# Mutating a nanobody against an HNH endonuclease

Target, an HNH endonuclease: MATRLHVLLLLAARTDSRASLQEGHWQTGCLHCRSRIGITAAGKPWPGTTLEHIVPRSWFGRSQAKDLVVQVESADDPRNLALACARCNHQKGRGPDARGPADTRAHAIVERLLATRMSRWRALE

Starting nanobody (numbered sequentially, without an antibody scheme): QVQLVQSGGGLVQAGGSLRLSCAASVRFDENVLMGWYRQAPGKQRELVADITFNGYTKYADSGKGRFTISRDNAKNTVYLQMNRLKPEDTAVYYCHAVDVVTDSEVAWGQGTQVTVSS

The two are predicted to dock like this:
């Protein structure tokens, strides 16, 4: 049975051009460090695999983030979702996410991550 | 190694304008945050403005409303338009590049003196 998290993880994997289904598992490289991570066919993450919101939820609705959110309709839009290892996702959360969209270094990091995600984009089918 | 070559600057009367330019020796990635810093004698170097690859900007309060940073990615060049200059804007201005993914300094420009006479 899939939870909301597992549904979102499946959407992120299925739209990731670097992800492949191998032995019933989606496998890909972390958005940040390229370490091997994966989820089961049901969307359950391997230990150390997490879902990342590239533009963090806390930035939606803030005027300084408008240029970043224009490409997505919502925080859970697959274009805003990626598989990431727990270490990198945690470091992002404590660093750029916490600094906010008005901090130009944090802003630039999220700009680059969106560009990386779009370079790995694969349409659902 | 990336080099940042600055131009512009000089002596101007209060109320005047100057445009600083900074050209990079190579094309920058989307990772690179460009900016301008300044340092007056006896003071710490301070941010004036910076700009992301996609054009998001931040200005220090001291120049807000008078200074405009812009970026031409095709020319690998960043500009600082400074209007309504005041004597307190007198400083050496430095172009700066940082890679925000590695959080590492890419380069500093050589510095350009701006002197605003009253």
């Amino acid at each position: 049975m899939a939870t909301r998290l597992h549904v979102l993880l499946l959407l992120a994997a299925r739209t990731d051009s670097r992800a492949s289904l191998q032995e019933g598992h989606w496998q890909t490289g972390c958005l940040h460090c390229r370490s091997r991570i994966g989820i089961t066919a049901a969307g359950k993450p391997w230990p150390g695999t997490t879902l990342e919101h590239i533009v963090p939820r806390s930035w939606f609705g803030r005027s300084q983030a408008k240029d970043l959110v224009v490409q997505v309709e919502s925080a859970d839009d697959p274009r805003n979702l990626a598989l990431a290892c727990a270490r990198c996702n945690h470091q992002k959360g404590r660093g750029p996410d916490a600094r906010g969209p008005a901090d130009t270094r944090a802003h630039a990091i999220v700009e680059r991550l969106l560009a990386t995600r779009m370079s790995r984009w694969r349409a659902l089918e | 190694q990336v080099q940042l070559v600055q131009s512009g600057g000089g002596l101007v009367q209060a109320g005047g304008s100057l445009r600083l330019s900074c050209a990079a020796s190579v094309r920058f990635d989307e990772n690179v945050l460009m900016g301008w810093y300044r340092q007056a004698p006896g003071k710490q170097r301070e941010l004036v403005a910076d700009i992301t690859f996609n054009g998001y900007t931040k200005y220090a309060d001291s120049g807000k409303g008078r200074f405009t940073i812009s970026r031409d990615n095709a020319k690998n060049t960043v500009y600082l338009q400074m209007n309504r200059l005041k004597p307190e804007d007198t400083a050496v201005y430095y172009c700066h590049a940082v890679d925000v993914v590695t959080d590492s300094e890419v380069a500093w420009g050589q510095g350009t003196q701006v002197t605003v006479s009253s």

All structures and changes in binding described here are computed predictions, not measurements.

Trial 1. The starting nanobody, the first incumbent, received L33K in CDR1, F53A in CDR2 and V98I in CDR3. L33 had rested against target T104 and R105, F53 had grazed target E111, and V98 had met target R105. The variant ranked far lower, with no reliable binding pose. A lysine near the positive arginine may have been unfavorable, but the three effects could not be separated.

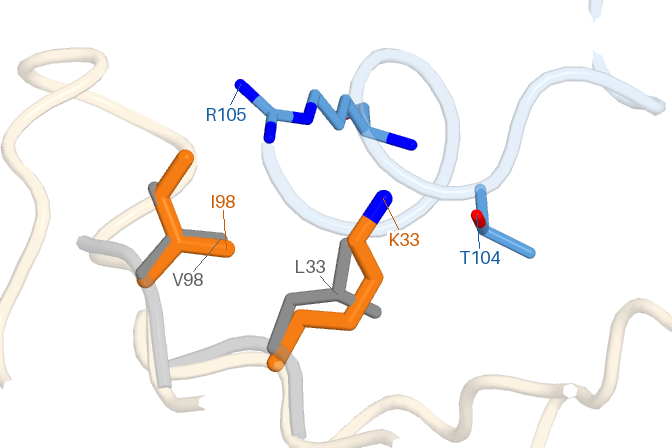
L33K and V98I overlaid on the incumbent's pose near target T104 and R105, with old side chains gray, new ones orange and target residues blue. Each close-up shows one of several predicted models, with close polar atoms joined by dashes; the text counts only contacts that most of the models share.

Trial 2. K58Q replaced a CDR2 lysine that lay against target T104. This mutation was predicted to be very harmful. Glutamine kept the contact and even added a hydrogen bond to that threonine, so the contacts did not explain the drop.

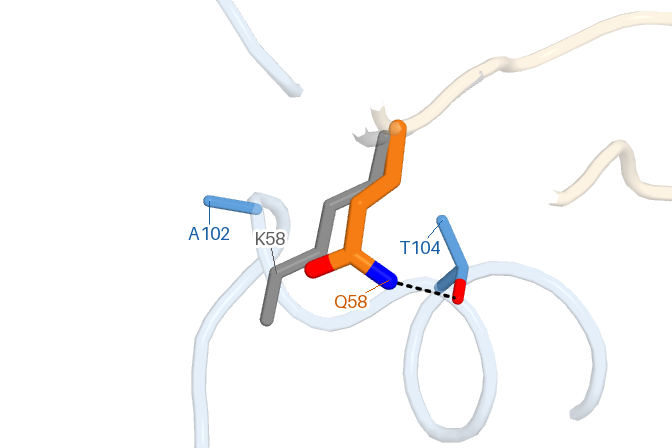
K58Q beside target A102 and T104.

Trial 3. Y56T changed a CDR2 tyrosine that spanned target Q64, A102, T104 and H107. The variant was predicted to bind far more weakly, and no dependable pose emerged. Threonine was probably too small to cover the surface that the flat ring had covered.

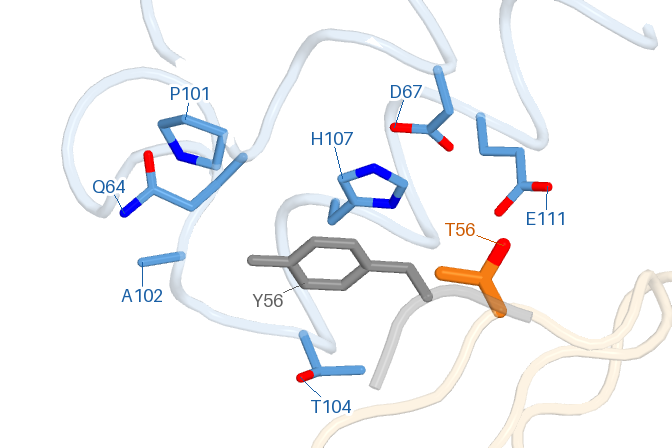
Y56T with nearby target residues including Q64, A102, T104 and H107.

Trial 4. E30R and L33Q in CDR1 came with V100Y in CDR3. E30 had skimmed target R112 and A115, L33 had met target T104 and R105, and V100 had nestled among target R105, A108 and I109. The set was expected to hurt badly, and its placement was uncertain. Charge repulsion from target R112 or crowding by the tyrosine could have contributed.

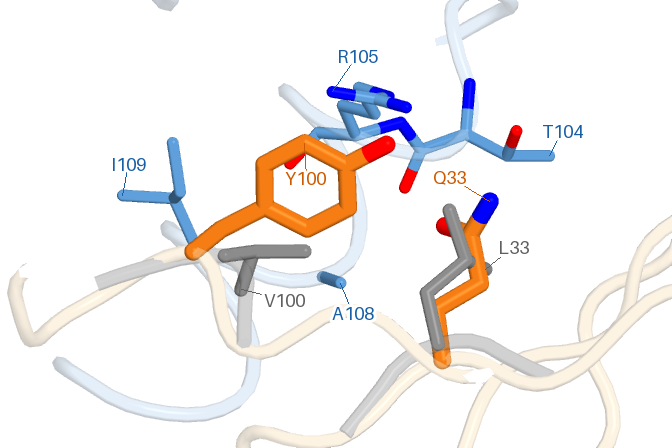
V100Y and L33Q overlaid on the incumbent's pose near target T104, R105, A108 and I109.

Trial 5. D50Q altered a CDR2 aspartate hydrogen-bonded to target T104, while V100L lengthened the valine beside target R105, A108 and I109. The pair ranked lower. Glutamine preserved the bond, but leucine lost the arginine contact. Elsewhere, the nanobody's E30 and F53 gained contacts as its T52 and Y56 lost some, suggesting that the longer side chains disturbed the fit in CDR2.

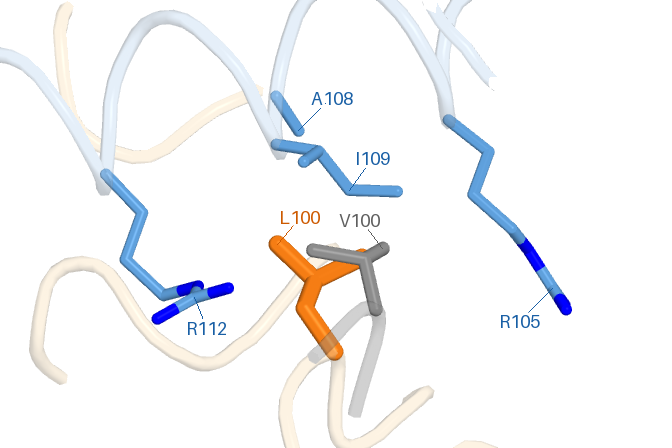
V100L beside target R105, A108, I109 and R112.

Trial 6. T52V and N54L both changed CDR2. T52 had touched target A108 and hydrogen-bonded to target E111, which N54 also bonded through a backbone atom. The variant was predicted to bind more weakly. Leucine retained the backbone bond, while valine met target T104, H107 and A108 but lost E111. Valine resembles threonine without its hydroxyl, so the missing hydrogen bond was a plausible cost, though neither mutation was tested alone.

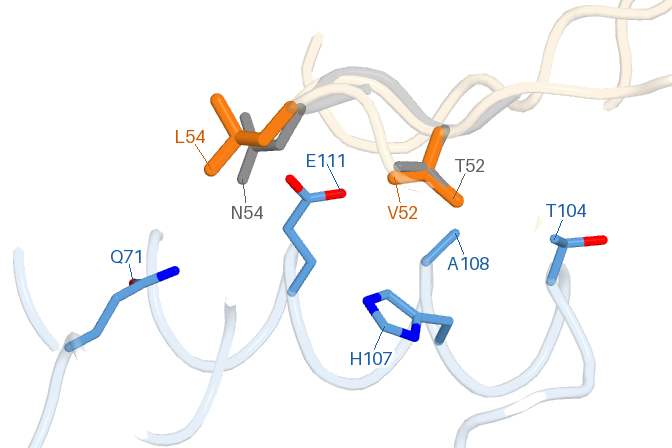
T52V and N54L near target T104, H107, A108 and E111.

Trial 7. Y56T was combined with K58Q, changing the ring over target Q64, A102, T104 and H107 and the lysine beside target T104. The combination ranked far lower and could not be placed reliably. Each mutation had been unfavorable alone, and neither rescued the other.

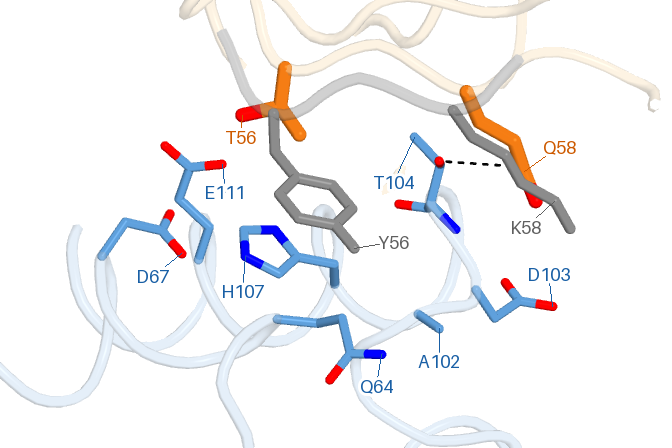
Y56T and K58Q near target Q64, A102, T104 and H107.

Trial 8. N54I and Y56I put isoleucines in place of the asparagine bonded to target E111 and the tyrosine lying across target H107 and its neighbors. Together they were predicted to be very harmful, leaving the pose unresolved. Hydrophobic character alone may not have been enough to replace the ring, although N54I could have shared the blame.

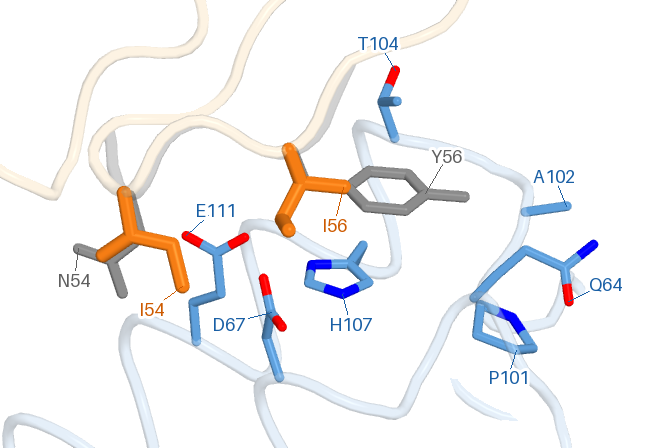
Y56I and N54I near target Q64, A102, H107 and E111.

Trial 9. Y56R and K58A changed two CDR2 residues that both touched target T104, the tyrosine also reaching target Q64, A102 and H107. Much weaker binding was predicted, with no trustworthy pose. Arginine is large but flexible and charged, perhaps a poor substitute for a ring, and shortening the lysine may have added to the loss.

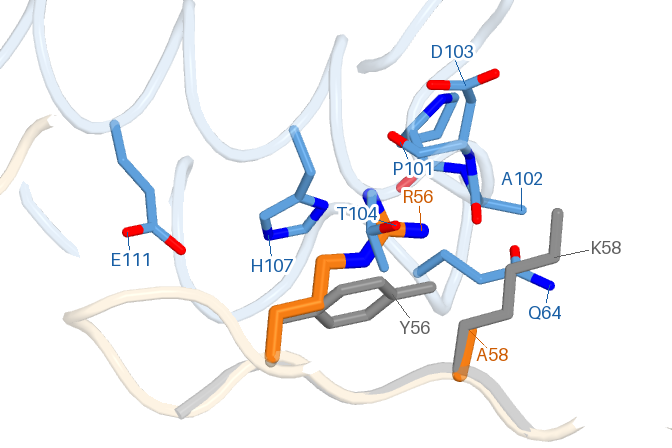
Y56R and K58A overlaid on the incumbent's pose near target Q64, A102, T104 and H107.

Trial 10. Y56T was paired with V100I, changing the ring beside target H107 and adding one carbon to the valine against target R105, A108 and I109. The pair was expected to hurt severely, and the model found no convincing pose. Y56T had done as much alone, so little could be learned about V100I.

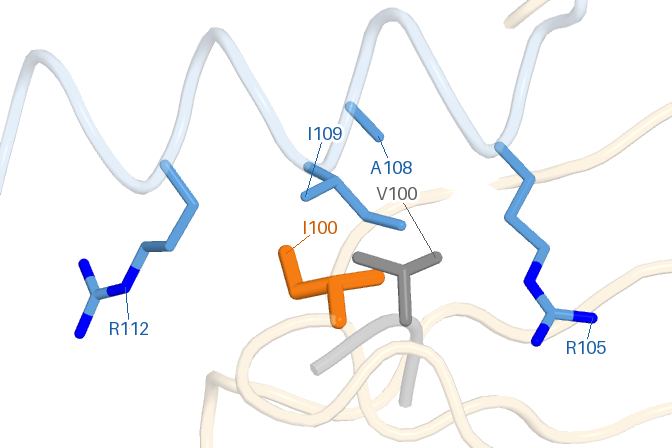
V100I beside target R105, A108, I109 and R112.

Trial 11. Y56F removed the hydroxyl from the tyrosine covering target Q64, A102, T104 and H107. The variant was predicted to bind more tightly and became the incumbent. Phenylalanine kept all four contacts, and the nanobody's T52 gained one with target T104. The ring was apparently what mattered. The hydroxyl had formed no hydrogen bond to the target, and removing it may have avoided the cost of burying an unpaired polar group.

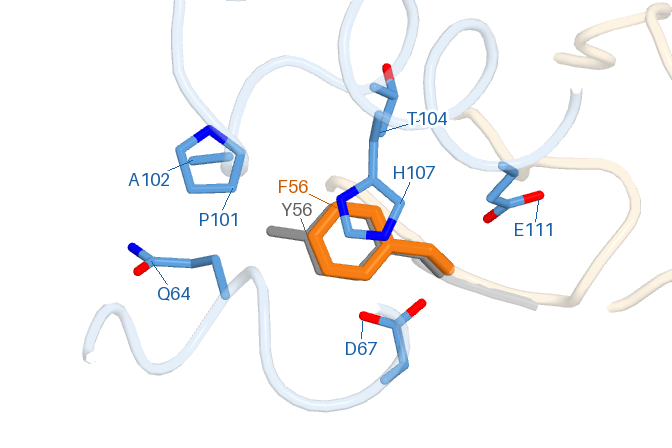
Y56F with nearby target residues including Q64, A102, T104 and H107.

Trial 12. The new incumbent received T52Y and, in CDR3, D103E. T52 had fitted against target T104, A108 and E111, hydrogen-bonding to the last, and the nanobody's D103 had formed a salt bridge with target R105. The variant ranked far lower, without a credible pose. Since glutamate preserved the charge, a bulky tyrosine in a snug site seemed the likelier cause.

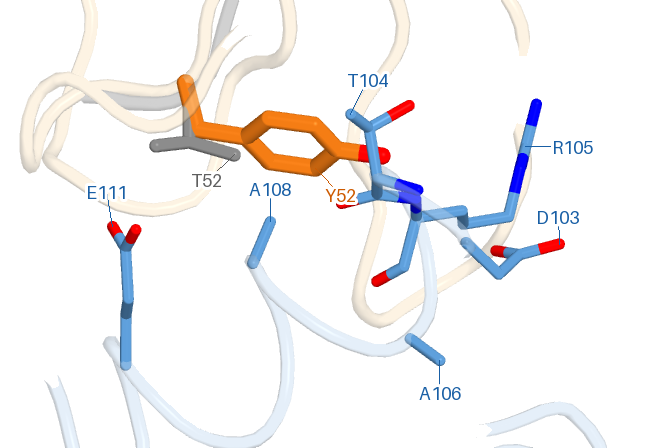
T52Y overlaid on the incumbent's pose near target T104, A108 and E111.

Trial 13. T52R, T57S and V98Y changed the threonine bonded to target E111, a CDR2 threonine that brushed target T104, and the valine beside target R105. The trio was predicted to be very harmful. The new arginine made a salt bridge to target E111 and a hydrogen bond to target H107, the tyrosine stayed against target R105, and the serine had no lasting contact. However, the pose shifted, and despite some other gains, the nanobody's N31, L33 and N54 each lost an interaction. Attractive new bonds evidently did not compensate for the altered fit.

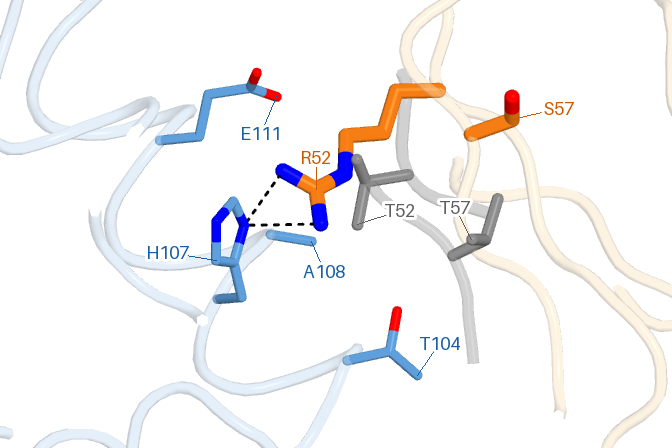
T52R and T57S near target T104, H107, A108 and E111.

Trial 14. D50N, F53K and V100W altered the aspartate bonded to target T104, the phenylalanine at the edge of target E111, and the valine against target R105, A108 and I109. They were expected to hurt greatly, and the pose became uncertain. Tryptophan may have been too large for the valine's place on the helix, but its effect was not isolated.

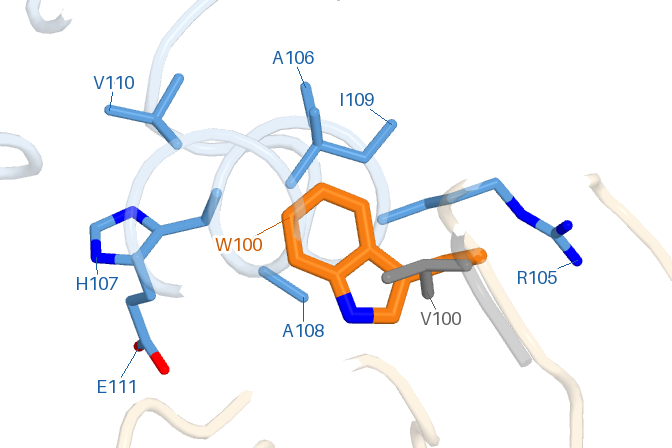
V100W overlaid on the incumbent's pose near target R105, A108 and I109.

Trial 15. T52S took a methyl group from the threonine that touched target T104, A108 and E111. This small change ranked far lower. Serine kept the hydrogen bond to target E111 but lost the close packing with all three residues, and the nanobody's V100 parted from target R105. Taken with trial 6, this suggested that the site used both the methyl and the hydroxyl of threonine.

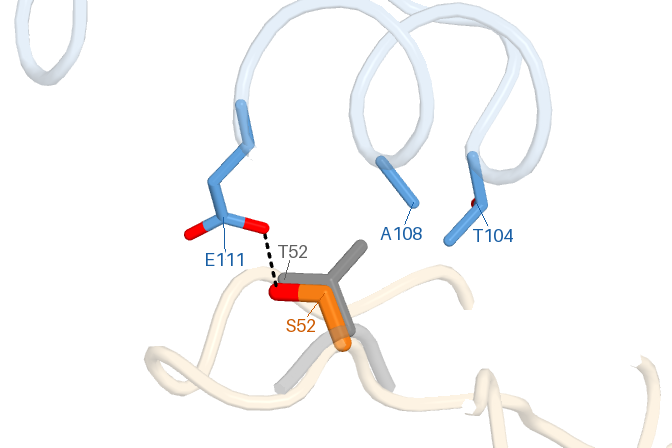
T52S beside target T104, A108 and E111.

Trial 16. E30W, T52L and V98Y replaced the glutamate just reaching target R112, the threonine bonded to target E111, and the valine beside target R105. The prediction was for far weaker binding, with no settled pose. All three side chains grew, and leucine could not supply the threonine's hydrogen bond, so crowding and a lost polar contact were both possible causes.

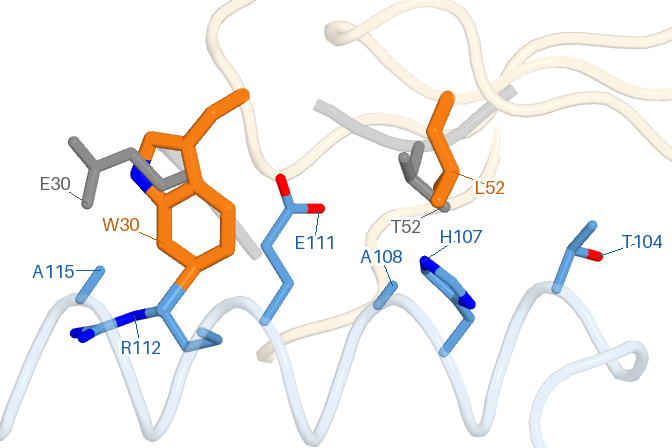
T52L and E30W near target A108, E111, R112 and A115.

Trial 17. E30D shortened the glutamate on the fringe of target R112, and V98F put a ring in place of the valine against target R105. The pair was predicted to be helpful and joined Y56F in the incumbent. The aspartate only grazed target R112 and A115, while phenylalanine kept the contact with target R105, although the nanobody's D103 lost its salt bridge there. Aromatic rings can lie favorably against arginine, which might account for the gain, but V98F was never tested alone.

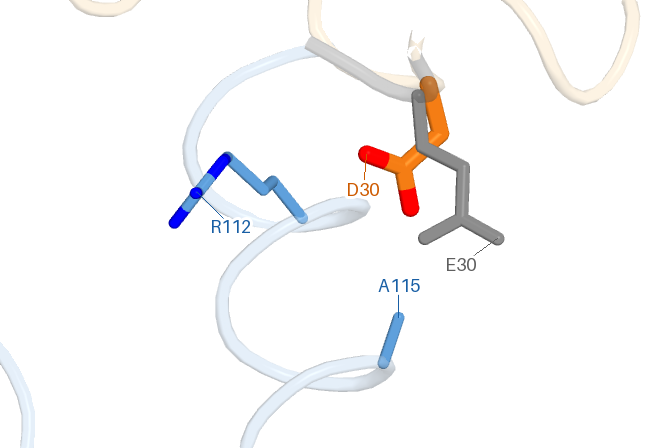
E30D beside target R112 and A115.

Trial 18. D30E, N31S and L33V all fell in CDR1, with the first restoring the original glutamate. In the incumbent, D30 had lightly touched target R112 and A115, N31 had skimmed target R112, and L33 had met target T104. The variant ranked higher and became the incumbent. The glutamate now lay against target E111, R112 and A115, serine sat against target R112, and valine kept the contact with target T104. The nanobody's T52 gained target H107, while its F56 and K58 lost target T104. The smaller residues at 31 and 33 may have let the loop settle closer, though no single mutation could be credited.

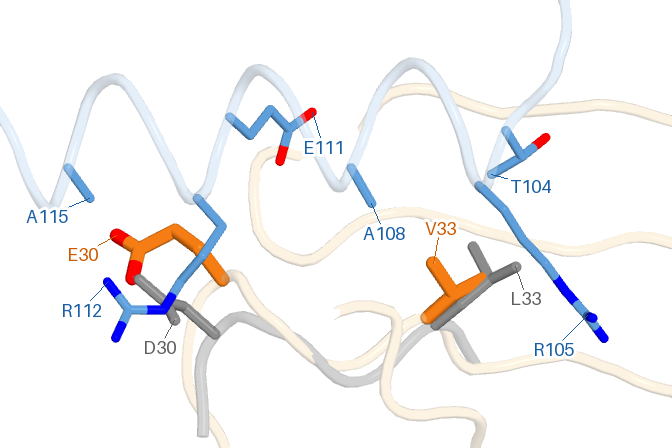
D30E and L33V near target T104, E111, R112 and A115.

The last incumbent was the best design overall, carrying N31S, L33V, Y56F and V98F. It ranked far higher than the start and had a confidently predicted interface.

Final nanobody: QVQLVQSGGGLVQAGGSLRLSCAASVRFDESVVMGWYRQAPGKQRELVADITFNGFTKYADSGKGRFTISRDNAKNTVYLQMNRLKPEDTAVYYCHAFDVVTDSEVAWGQGTQVTVSS

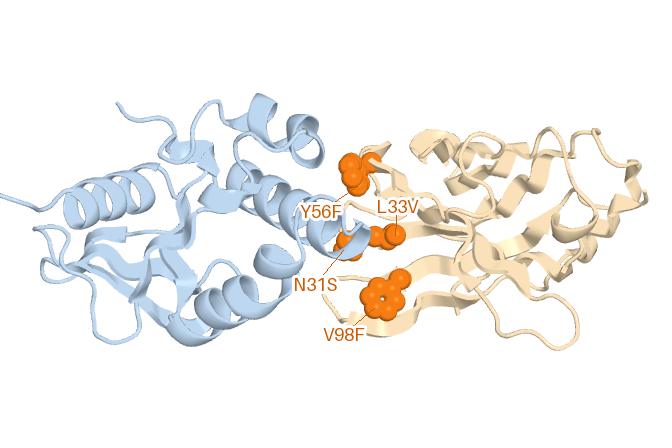
The final complex, with the target pale blue, the nanobody pale orange and side chains that differ from the start as orange spheres.

Against this target, the predictions favor a close fit along the helix running from its T104 to A115. The clearest preferences are in the nanobody's CDR2: phenylalanine at 56 to cover target Q64, A102 and H107, and threonine at 52 to fill the space by target A108 while hydrogen-bonding to target E111. The nanobody's D50 and N54 add hydrogen bonds to target T104 and E111, respectively. Lysine is preferred to glutamine at 58, for reasons the contacts leave unclear.

With evidence only from combined mutations, the predictions also favor a phenylalanine at nanobody position 98 against target R105, a compact valine at 100 against target A108 and I109, and small residues at 31 and 33. The nanobody's E30 and V101, the latter never varied, flank target R112. The changes to avoid are losing the ring at 56, shrinking or enlarging the threonine at 52 and, less certainly, adding bulk at 100. An extra hydrogen bond or salt bridge is not in itself a reason to expect tighter binding.